The target was a molybdopterin-guanine dinucleotide biosynthesis protein from Propionibacteriales.

Target sequence: MRSDDPARMEQMRTWLRQVAAALDLDPRLVLDHEEELLGLVAAVAHGPTRPGAPLTAFLVGVAAGRGAEVPPLTARVAALVDEGDWPEARRQVRPTSR

Starting antibody Fv, with heavy (HC) and light (LC) chains each numbered sequentially: VH: QVQLQESGPGLVKPSETLSLTCTVSGFSRFIRAIHWVRQAPGKGLEWLGVIRHGGLTHYNTPFTSRLTISVDTSKNQFSLKLSSVTAADTAVYYCARLAEQGSDHWGQGTLVTVSS VL: EIVLTQSPDFQSVTPKEKVTITCRASQSAYNFLHWYQQKPDQSPKLLIKHATTLESGIPSRFSGSGSGTDFTLTINSLEAEDAATYYCQQSLKFPRTFGQGTKLEIK

The two are predicted to dock like this:
């Protein structure tokens, strides 16, 4: 896996700490799960829906806020992606409406 | 119904590249994730990696420098290449869909022997 | 990485007896733990998914229990065709991992 630039990852973490502080949240809510959440977003974006990928992470966040744990939540959603047959994203240079 | 079939040379020389193909057939427009698993003679199952539609890959840690998994979605064909092989790479190689994909499907496996 | 350790490595068993095989995970896999059976010279076959769910077509004498770090596969009345090697596998984290296997033989 060569897609993760250490400088880019640290920039991401710095940003997330700023967001968490602005929202009065513990940044560990997301930083302890960055691999799982980033992996899930990538899987959704490359499978069923690119625009739905960040919104999927939002739904996981809502469920976590209600007391569920992030690792099993991300695994359950990833299973929906892996069980489905999604059209190949033929050079998604122009997003389609569906 | 989904069927998987591994193919490739049964004998590979040390230091060369092991190259296998998994052909997927059956009623599905797209197969999204295919795992590769191997089993050395008399040993247990060892997960090698997975590729999903769109080219997303994960590799088991010991193989990150030697293993490449790829897909040709137009043919529903997946490929595995393992470089710089040694006798320790002698195994039956499987392509598979695993439980996390709802139900499992395994190829019959293909024995690859690494020998001079 | 989640390491799965099975017990026992090998067991010689009498038909119609109850057999238990355990799988311990080095960190919680929640219920993302699956059991496969592999008979000699055959590909593995899924028995139990998500710790407790019996796969379609698998005899009801097989059952799974546990969550978190401790999981058990049970064969309630062993039959001769159950002689095989059994593996647990986790799907919570990458890399995916298998247990080392438990070989069952018939006395």
């Amino acid at each position: 896996m060569r897609s993760d630039d250490p400088a880019r990852m640290e920039q991401m973490r710095t940003w997330l700490r700023q967001v968490a502080a602005a929202l009065d949240l513990d940044p560990r809510l997301v930083l302890d799960h960055e691999e799982e959440l980033l992996g899930l977003v990538a899987a959704v974006a490359h499978g069923p829906t690119r625009p739905g990928a960040p919104l999927t992470a939002f739904l996981v966040g809502v469920a976590a806020g209600r007391g569920a744990e992030v690792p099993p939540l991300t695994a359950r959603v990833a299973a929906l992606v892996d069980e489905g047959d999604w059209p190949e994203a033929r050079r998604q240079v122009r997003p389609t409406s569906r | 119904q989904v069927q998987l079939q591994e193919s490739g040379p049964g004998l590979v020389k040390p230091s060369e590249t092991l190259s296998l193909t998994c052909t997927v057939s059956g009623f599905s427009r797209f197969i999204r994730a295919i795992h590769w698993v191997r089993q050395a003679p008399g040993k247990g199952l060892e997960w090698l990696g997975v590729i999903r539609h769109g080219g997303l890959t994960h590799y088991n840690t010991p193989f990150t420098s030697r293993l490449t998994i790829s897909v040709d979605t137009s043919k529903n064909q997946f490929s595995l290449k393992l470089s710089s092989v040694t006798a320790a790479d002698t195994a039956v190689y499987y392509c598979a869909r695993l439980a996390e994909q709802g139900s499992d499907h395994w190829g019959q496996g293909t024995l690859v022997t690494v020998s001079s | 990485e989640i390491v799965l350790t099975q017990s026992p490595d090998f067991q010689s068993v009498t038909p119609k007896e109850k057999v238990t095989i355990t799988c311990r995970a080095s960190q919680s896999a929640y219920n993302f733990l699956h059991w496969y059976q592999q008979k000699p010279d055959q590909s593995p076959k899924l028995l139990i998914k998500h710790a407790t769910t019996l796969e379609s077509g698998i005899p009801s004498r097989f059952s799974g229990s546990g969550s978190g770090t401790d999981f058990t596969l049970t064969i309630n009345s062993l039959e001769a065709e159950d002689a095989a090697t059994y593996y647990c596998q986790q799907s919570l984290k990458f890399p995916r991992t298998f247990g080392q296997g438990t070989k069952l033989e018939i006395k």

Every structure here, and every gain or loss in binding, was a computed estimate rather than a measurement.

The first variant was HC R32W+Q101L. R32 had hydrogen-bonded to the backbone of target W86 and lain against W86 and P87, while HC Q101 touched target D82. The pair was flagged for a predicted affinity gain and became the template. HC W32 now rested on target R90 and V93, HC L101 met target E83, and HC R29 and F30 picked up contacts. Burying more nonpolar surface may have helped, though neither mutation could be credited alone.

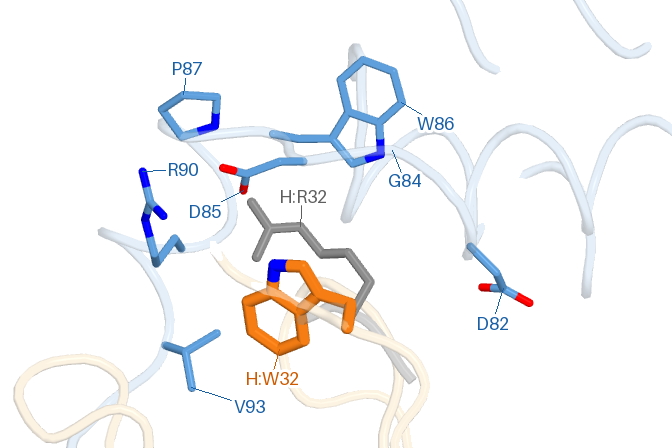
HC R32W near target W86, P87, R90 and V93, with the old side chain gray, the new one orange and target residues blue. In every panel, a dashed line is a polar contact in that particular model; only those that persist from model to model count as bonds in the text.

HC A33H+L101Y altered residues that touched target D82 and E83, respectively. The predicted grip loosened greatly. No reliable pose emerged, perhaps because one or both larger rings lacked room.

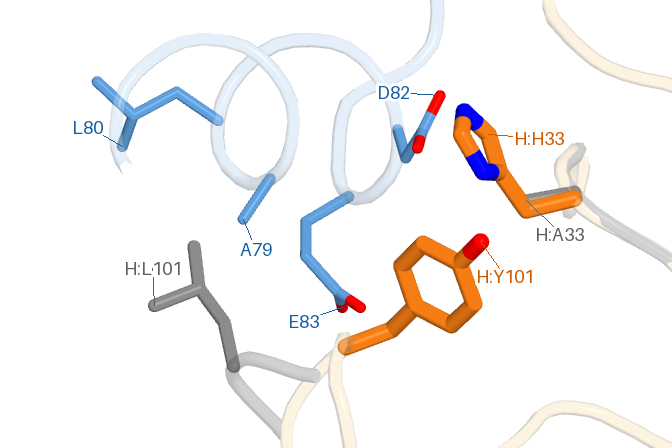
HC A33H+L101Y laid onto the template pose, near target A79, L80, D82 and E83.

LC F32R replaced a ring lying against target P72 and A75. On assessment, it was predicted to fall far short of the template. It could not be placed with confidence; a charged side chain probably suited this nonpolar patch poorly.

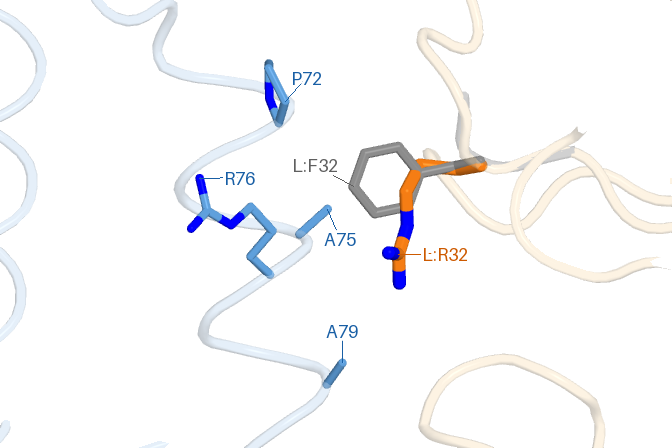
LC F32R laid onto the template pose, near target P72, A75, R76 and A79.

HC R52L changed the arginine that formed a salt bridge with target D82. The mutation was expected to strongly disfavor complex formation. No dependable pose was found, suggesting that the interface relied on a charge pair that leucine could not supply.

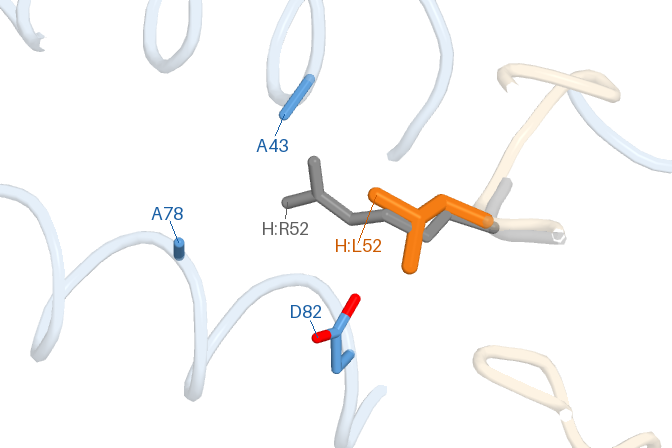
HC R52L near target A43, A78 and D82.

HC S103P changed a CDR-H3 residue with no lasting target contact. With proline in place, the binder was predicted to outperform the template, and the mutation was carried forward. P103 made no lasting contact either, but the backbones of HC E100 and L101 gained hydrogen bonds to target E83, and HC E100 reached target A79. Proline restricts backbone rotation, so it may have held the loop in a useful shape.

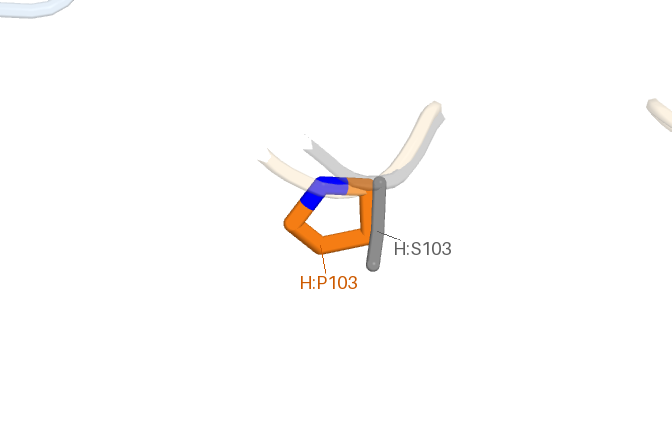
HC S103P, with no target residue near enough to draw.

HC R52L+L101N replaced both the partner of target D82 and a leucine that by then touched target A79, L80 and E83. The pair was flagged for a large predicted affinity loss. HC N101 hydrogen-bonded to target D82, but HC L52 made no stable contact, and the backbone bonds from HC 100 and 101 to target E83 disappeared. The new bond apparently could not make up for these losses.

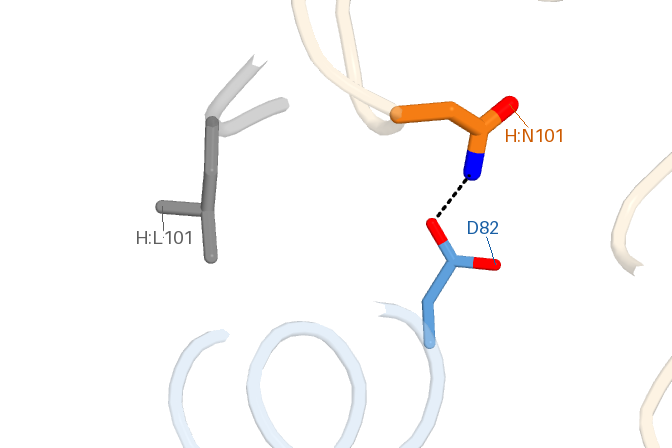
HC L101N near target D82, with the old binder laid onto the new pose.

In HC R29L+A99R, the old arginine had bonded to the backbones of target E83 and G84 and touched D85, while the alanine lay against target E83. The modelled grip loosened. In a shifted pose, HC L29 still touched target D85, and HC R99 formed a salt bridge with target E83. The lost hydrogen bonds may have outweighed that bridge, although the two effects were not separated.

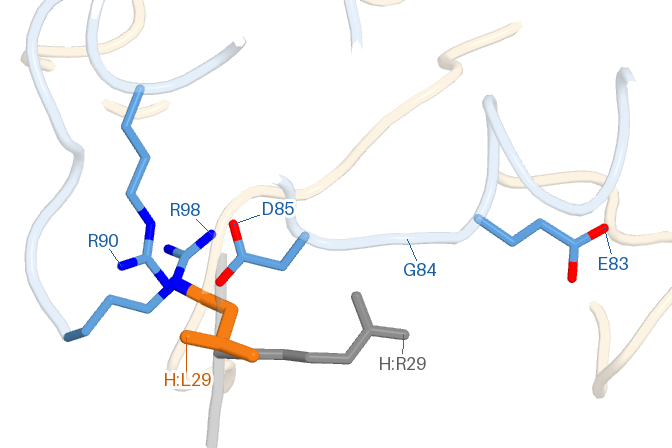
HC R29L near target E83, G84, D85 and R90.

HC R52K+G54S changed the arginine paired with target D82 and a glycine that grazed target H46, A89 and V93. The variant was computed to underperform the template by a wide margin. Its pose was uncertain. Lysine keeps the charge but may have lacked arginine's reach and forked hydrogen bonding, or serine may have crowded the loop.

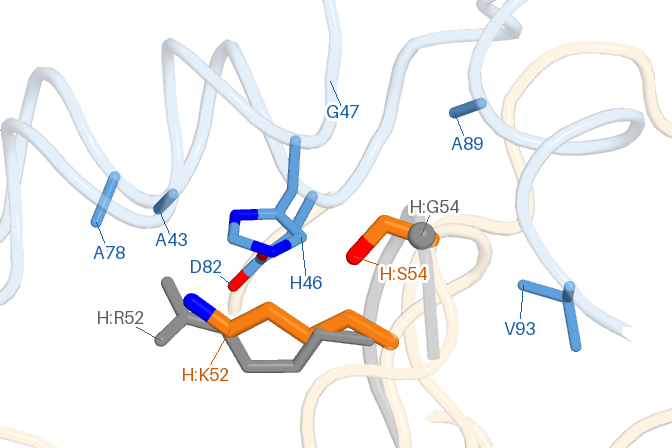
HC R52K+G54S laid onto the template pose, near target H46, D82, A89 and V93.

LC L92Y replaced a leucine resting on target P71. The predictions indicated that it heavily disfavored complex formation. Tyrosine still touched that proline, while HC A33 and L56 lost target D82 and A43, and HC W32 gained target A89. The ring may have nudged the binder, but these modest changes did not explain so large a drop.

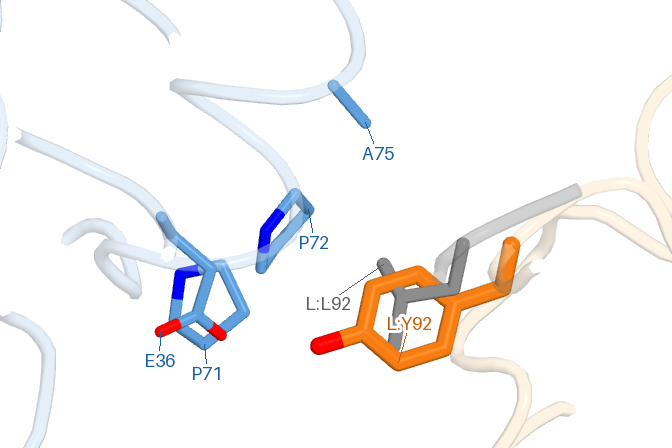
LC L92Y near target E36, P71, P72 and A75.

Next came HC H53D + LC K93E. The histidine had touched target G47, D82 and W86 and bonded to the backbones of V81 and G84; the lysine only brushed target E36. With both mutations in place, predicted binding fell far below the template's. No trustworthy pose resulted, possibly because the added negative charges were repelled by target D82 and E36.

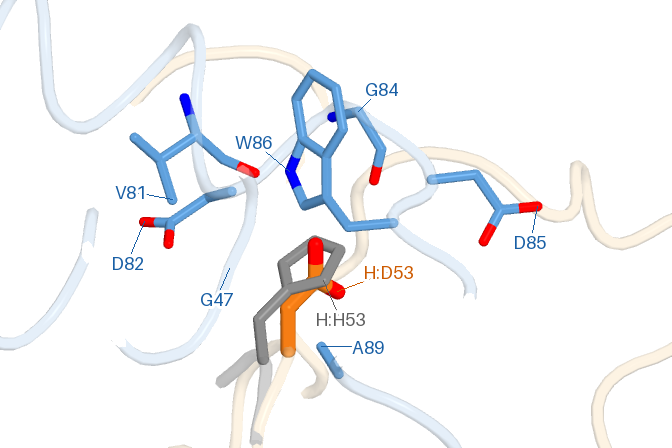
HC H53D laid onto the template pose, near target V81, D82, G84 and W86.

HC H53S+R97H changed the same histidine and an arginine that just reached target E83. This was flagged as a predicted affinity gain and became the template. HC S53 kept only the backbone bond to target V81, HC H97 skimmed target D82 and E83, and HC W32 gained target A89. A smaller residue at HC 53 may have let the neighboring loops settle better.

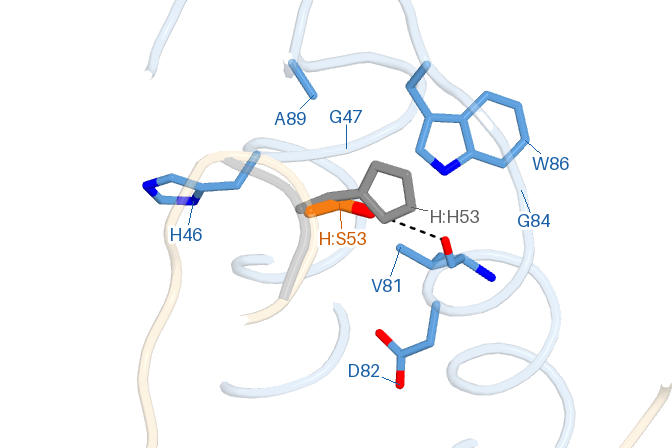
HC H53S near target G47, V81, D82, G84 and W86.

HC S53H replaced the serine bonded to target V81 while retaining HC H97. The predicted grip loosened. Histidine recovered its broad contacts and its bond to target G84, so contacts alone did not explain the result. The reversal did show that serine was preferred in this background, even though it touched less of the target.

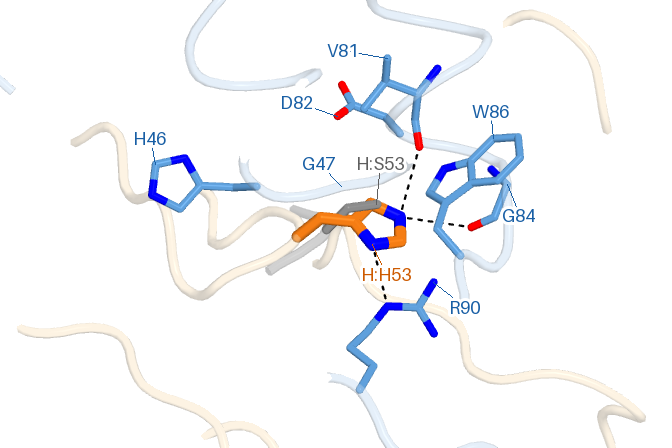
HC S53H near target G47, V81, D82, G84 and W86.

HC R29G removed a side chain that bonded to the backbone of target E83 and leaned on D85. Its predicted binding was assessed as weaker than the template's. Glycine made no lasting contact and the pose shifted, with HC F27 and I31 gaining contacts as HC F30 lost its own. As the earlier leucine variant had suggested, arginine probably helped position CDR-H1.

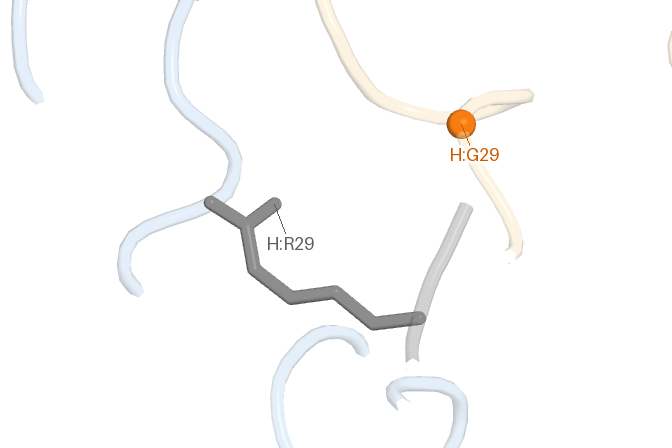
HC R29G, with the old binder laid onto the new pose and no target residue near enough to draw.

HC R52K+E100T changed the salt-bridge partner of target D82 and a glutamate whose backbone bonded to target E83. Together they were expected to make complex formation much less favorable. No convincing pose was obtained. Both lysine variants had now fared poorly, consistent with a need for arginine, though each carried another mutation.

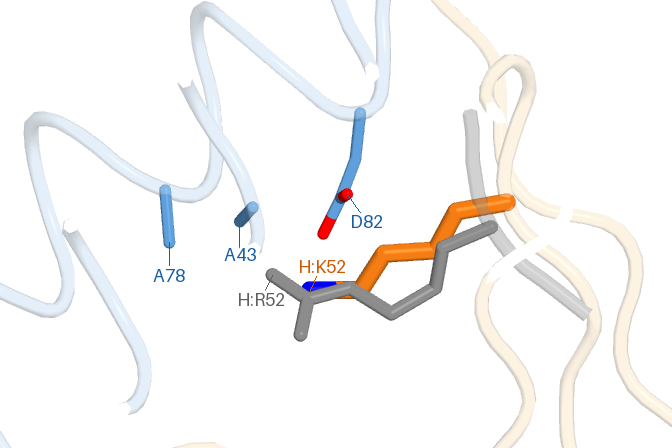
HC R52K laid onto the template pose, near target A43, A78 and D82.

HC E100H changed that backbone-bonded glutamate alone. With histidine in place, the binder was predicted to trail the template badly. It adopted a different pose in which HC H100 had no stable contact. Because the original bond came from the backbone, the glutamate side chain may have mattered indirectly, through loop shape.

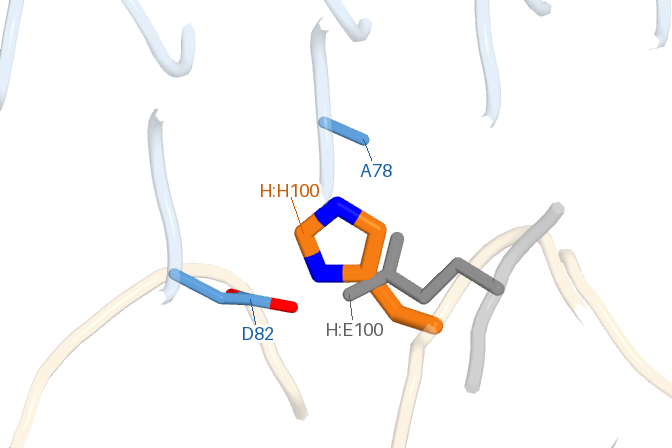
HC E100H near target A78 and D82, with the old binder laid onto the new pose.

HC F30H+E100Y replaced the same glutamate and a phenylalanine that lay on target R90 and bonded through its backbone to target D85. The pair was flagged for a steep predicted affinity loss. No pose could be trusted. The change at HC 100 might have sufficed, leaving the role of HC F30H unresolved.

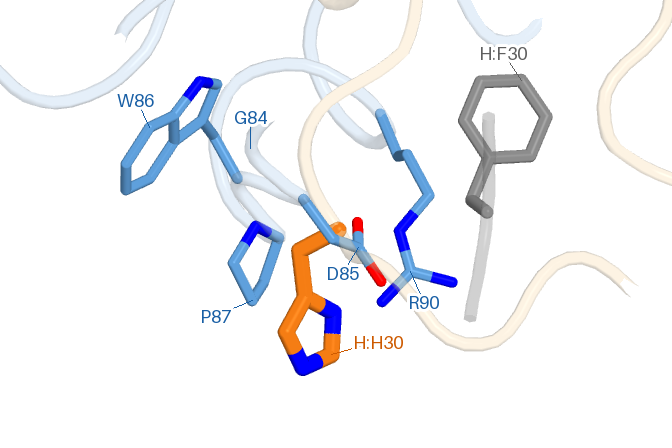
HC F30H laid onto the template pose, near target D85, W86, P87 and R90.

In LC Y30H+L92V, the tyrosine had hydrogen-bonded to target E69 and covered E69, P71 and P72, while the leucine also touched target P71. The modelled grip loosened sharply. Valine kept its contact, but histidine lost both the hydrogen bond and target P71. The pose shifted, and HC S53 lost its bond to target V81. The smaller side chains probably supported this edge of the interface less well.

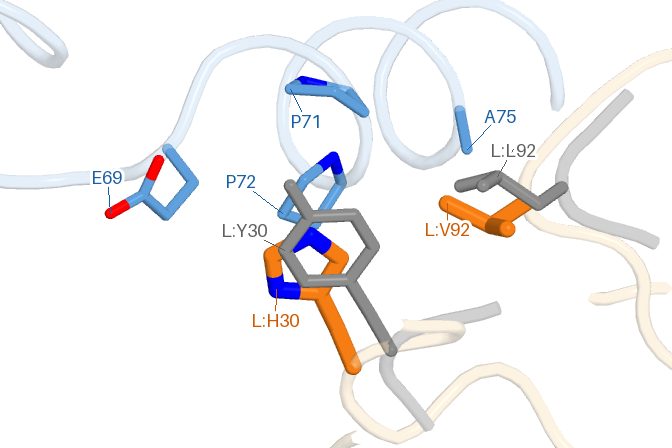
LC Y30H+L92V near target E69, P71, P72 and A75.

HC L101D+G102S changed two residues whose backbones bonded to target E83, with the leucine also lying against target A79, L80 and E83. The variant was predicted to perform far worse than the template. Neither new residue held a contact, and HC S53 lost its bond to target V81. Aspartate likely traded nonpolar packing for charge repulsion, and serine may have distorted the turn.

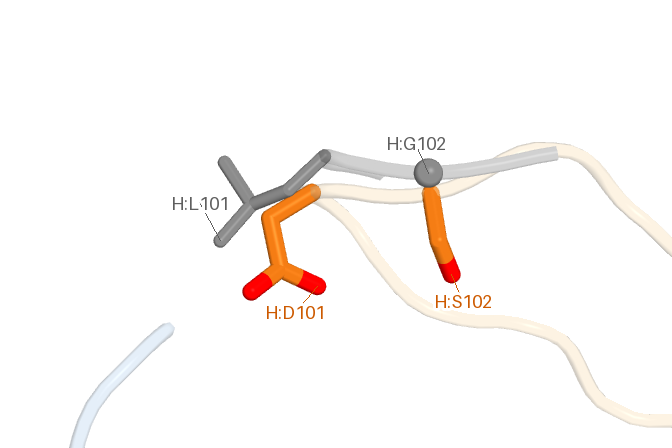
HC L101D+G102S, with the old binder laid onto the new pose and no target residue near enough to draw.

The best design overall carried HC R32W+H53S+R97H+Q101L+S103P. It had a confidently modelled interface and was predicted to bind far better than the start.

Final sequence: VH: QVQLQESGPGLVKPSETLSLTCTVSGFSRFIWAIHWVRQAPGKGLEWLGVIRSGGLTHYNTPFTSRLTISVDTSKNQFSLKLSSVTAADTAVYYCAHLAELGPDHWGQGTLVTVSS VL: EIVLTQSPDFQSVTPKEKVTITCRASQSAYNFLHWYQQKPDQSPKLLIKHATTLESGIPSRFSGSGSGTDFTLTINSLEAEDAATYYCQQSLKFPRTFGQGTKLEIK

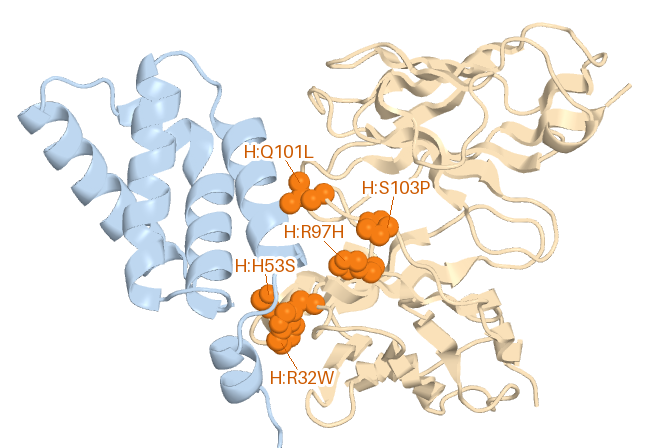
The whole final complex, with the target pale blue, the binder pale orange and side chains that differ from the start as orange spheres.

The predictions favored a binder that met target D82 with arginine at HC 52, and target E83 with the backbone of HC 100 to 102. That loop did best with glutamate at HC 100, leucine at HC 101 against target A79 and L80, glycine at HC 102 and proline at HC 103. Nearby, the preferred design had arginine at HC 29 and a small serine at HC 53 bonding to the target backbone, with aromatic HC F30 and W32 against target R90. The target patch from E69 to A75 suited aromatic LC Y30 and F32 and aliphatic LC L92.

The predictions argued against replacing HC R29, R52 or E100, and against a positive charge at LC 32, tyrosine at LC 92 or histidine at HC 53. Less certainly, since these mutations came in pairs, they disfavored acidic residues at HC 53 and 101 and bulky rings at HC 33 and 101.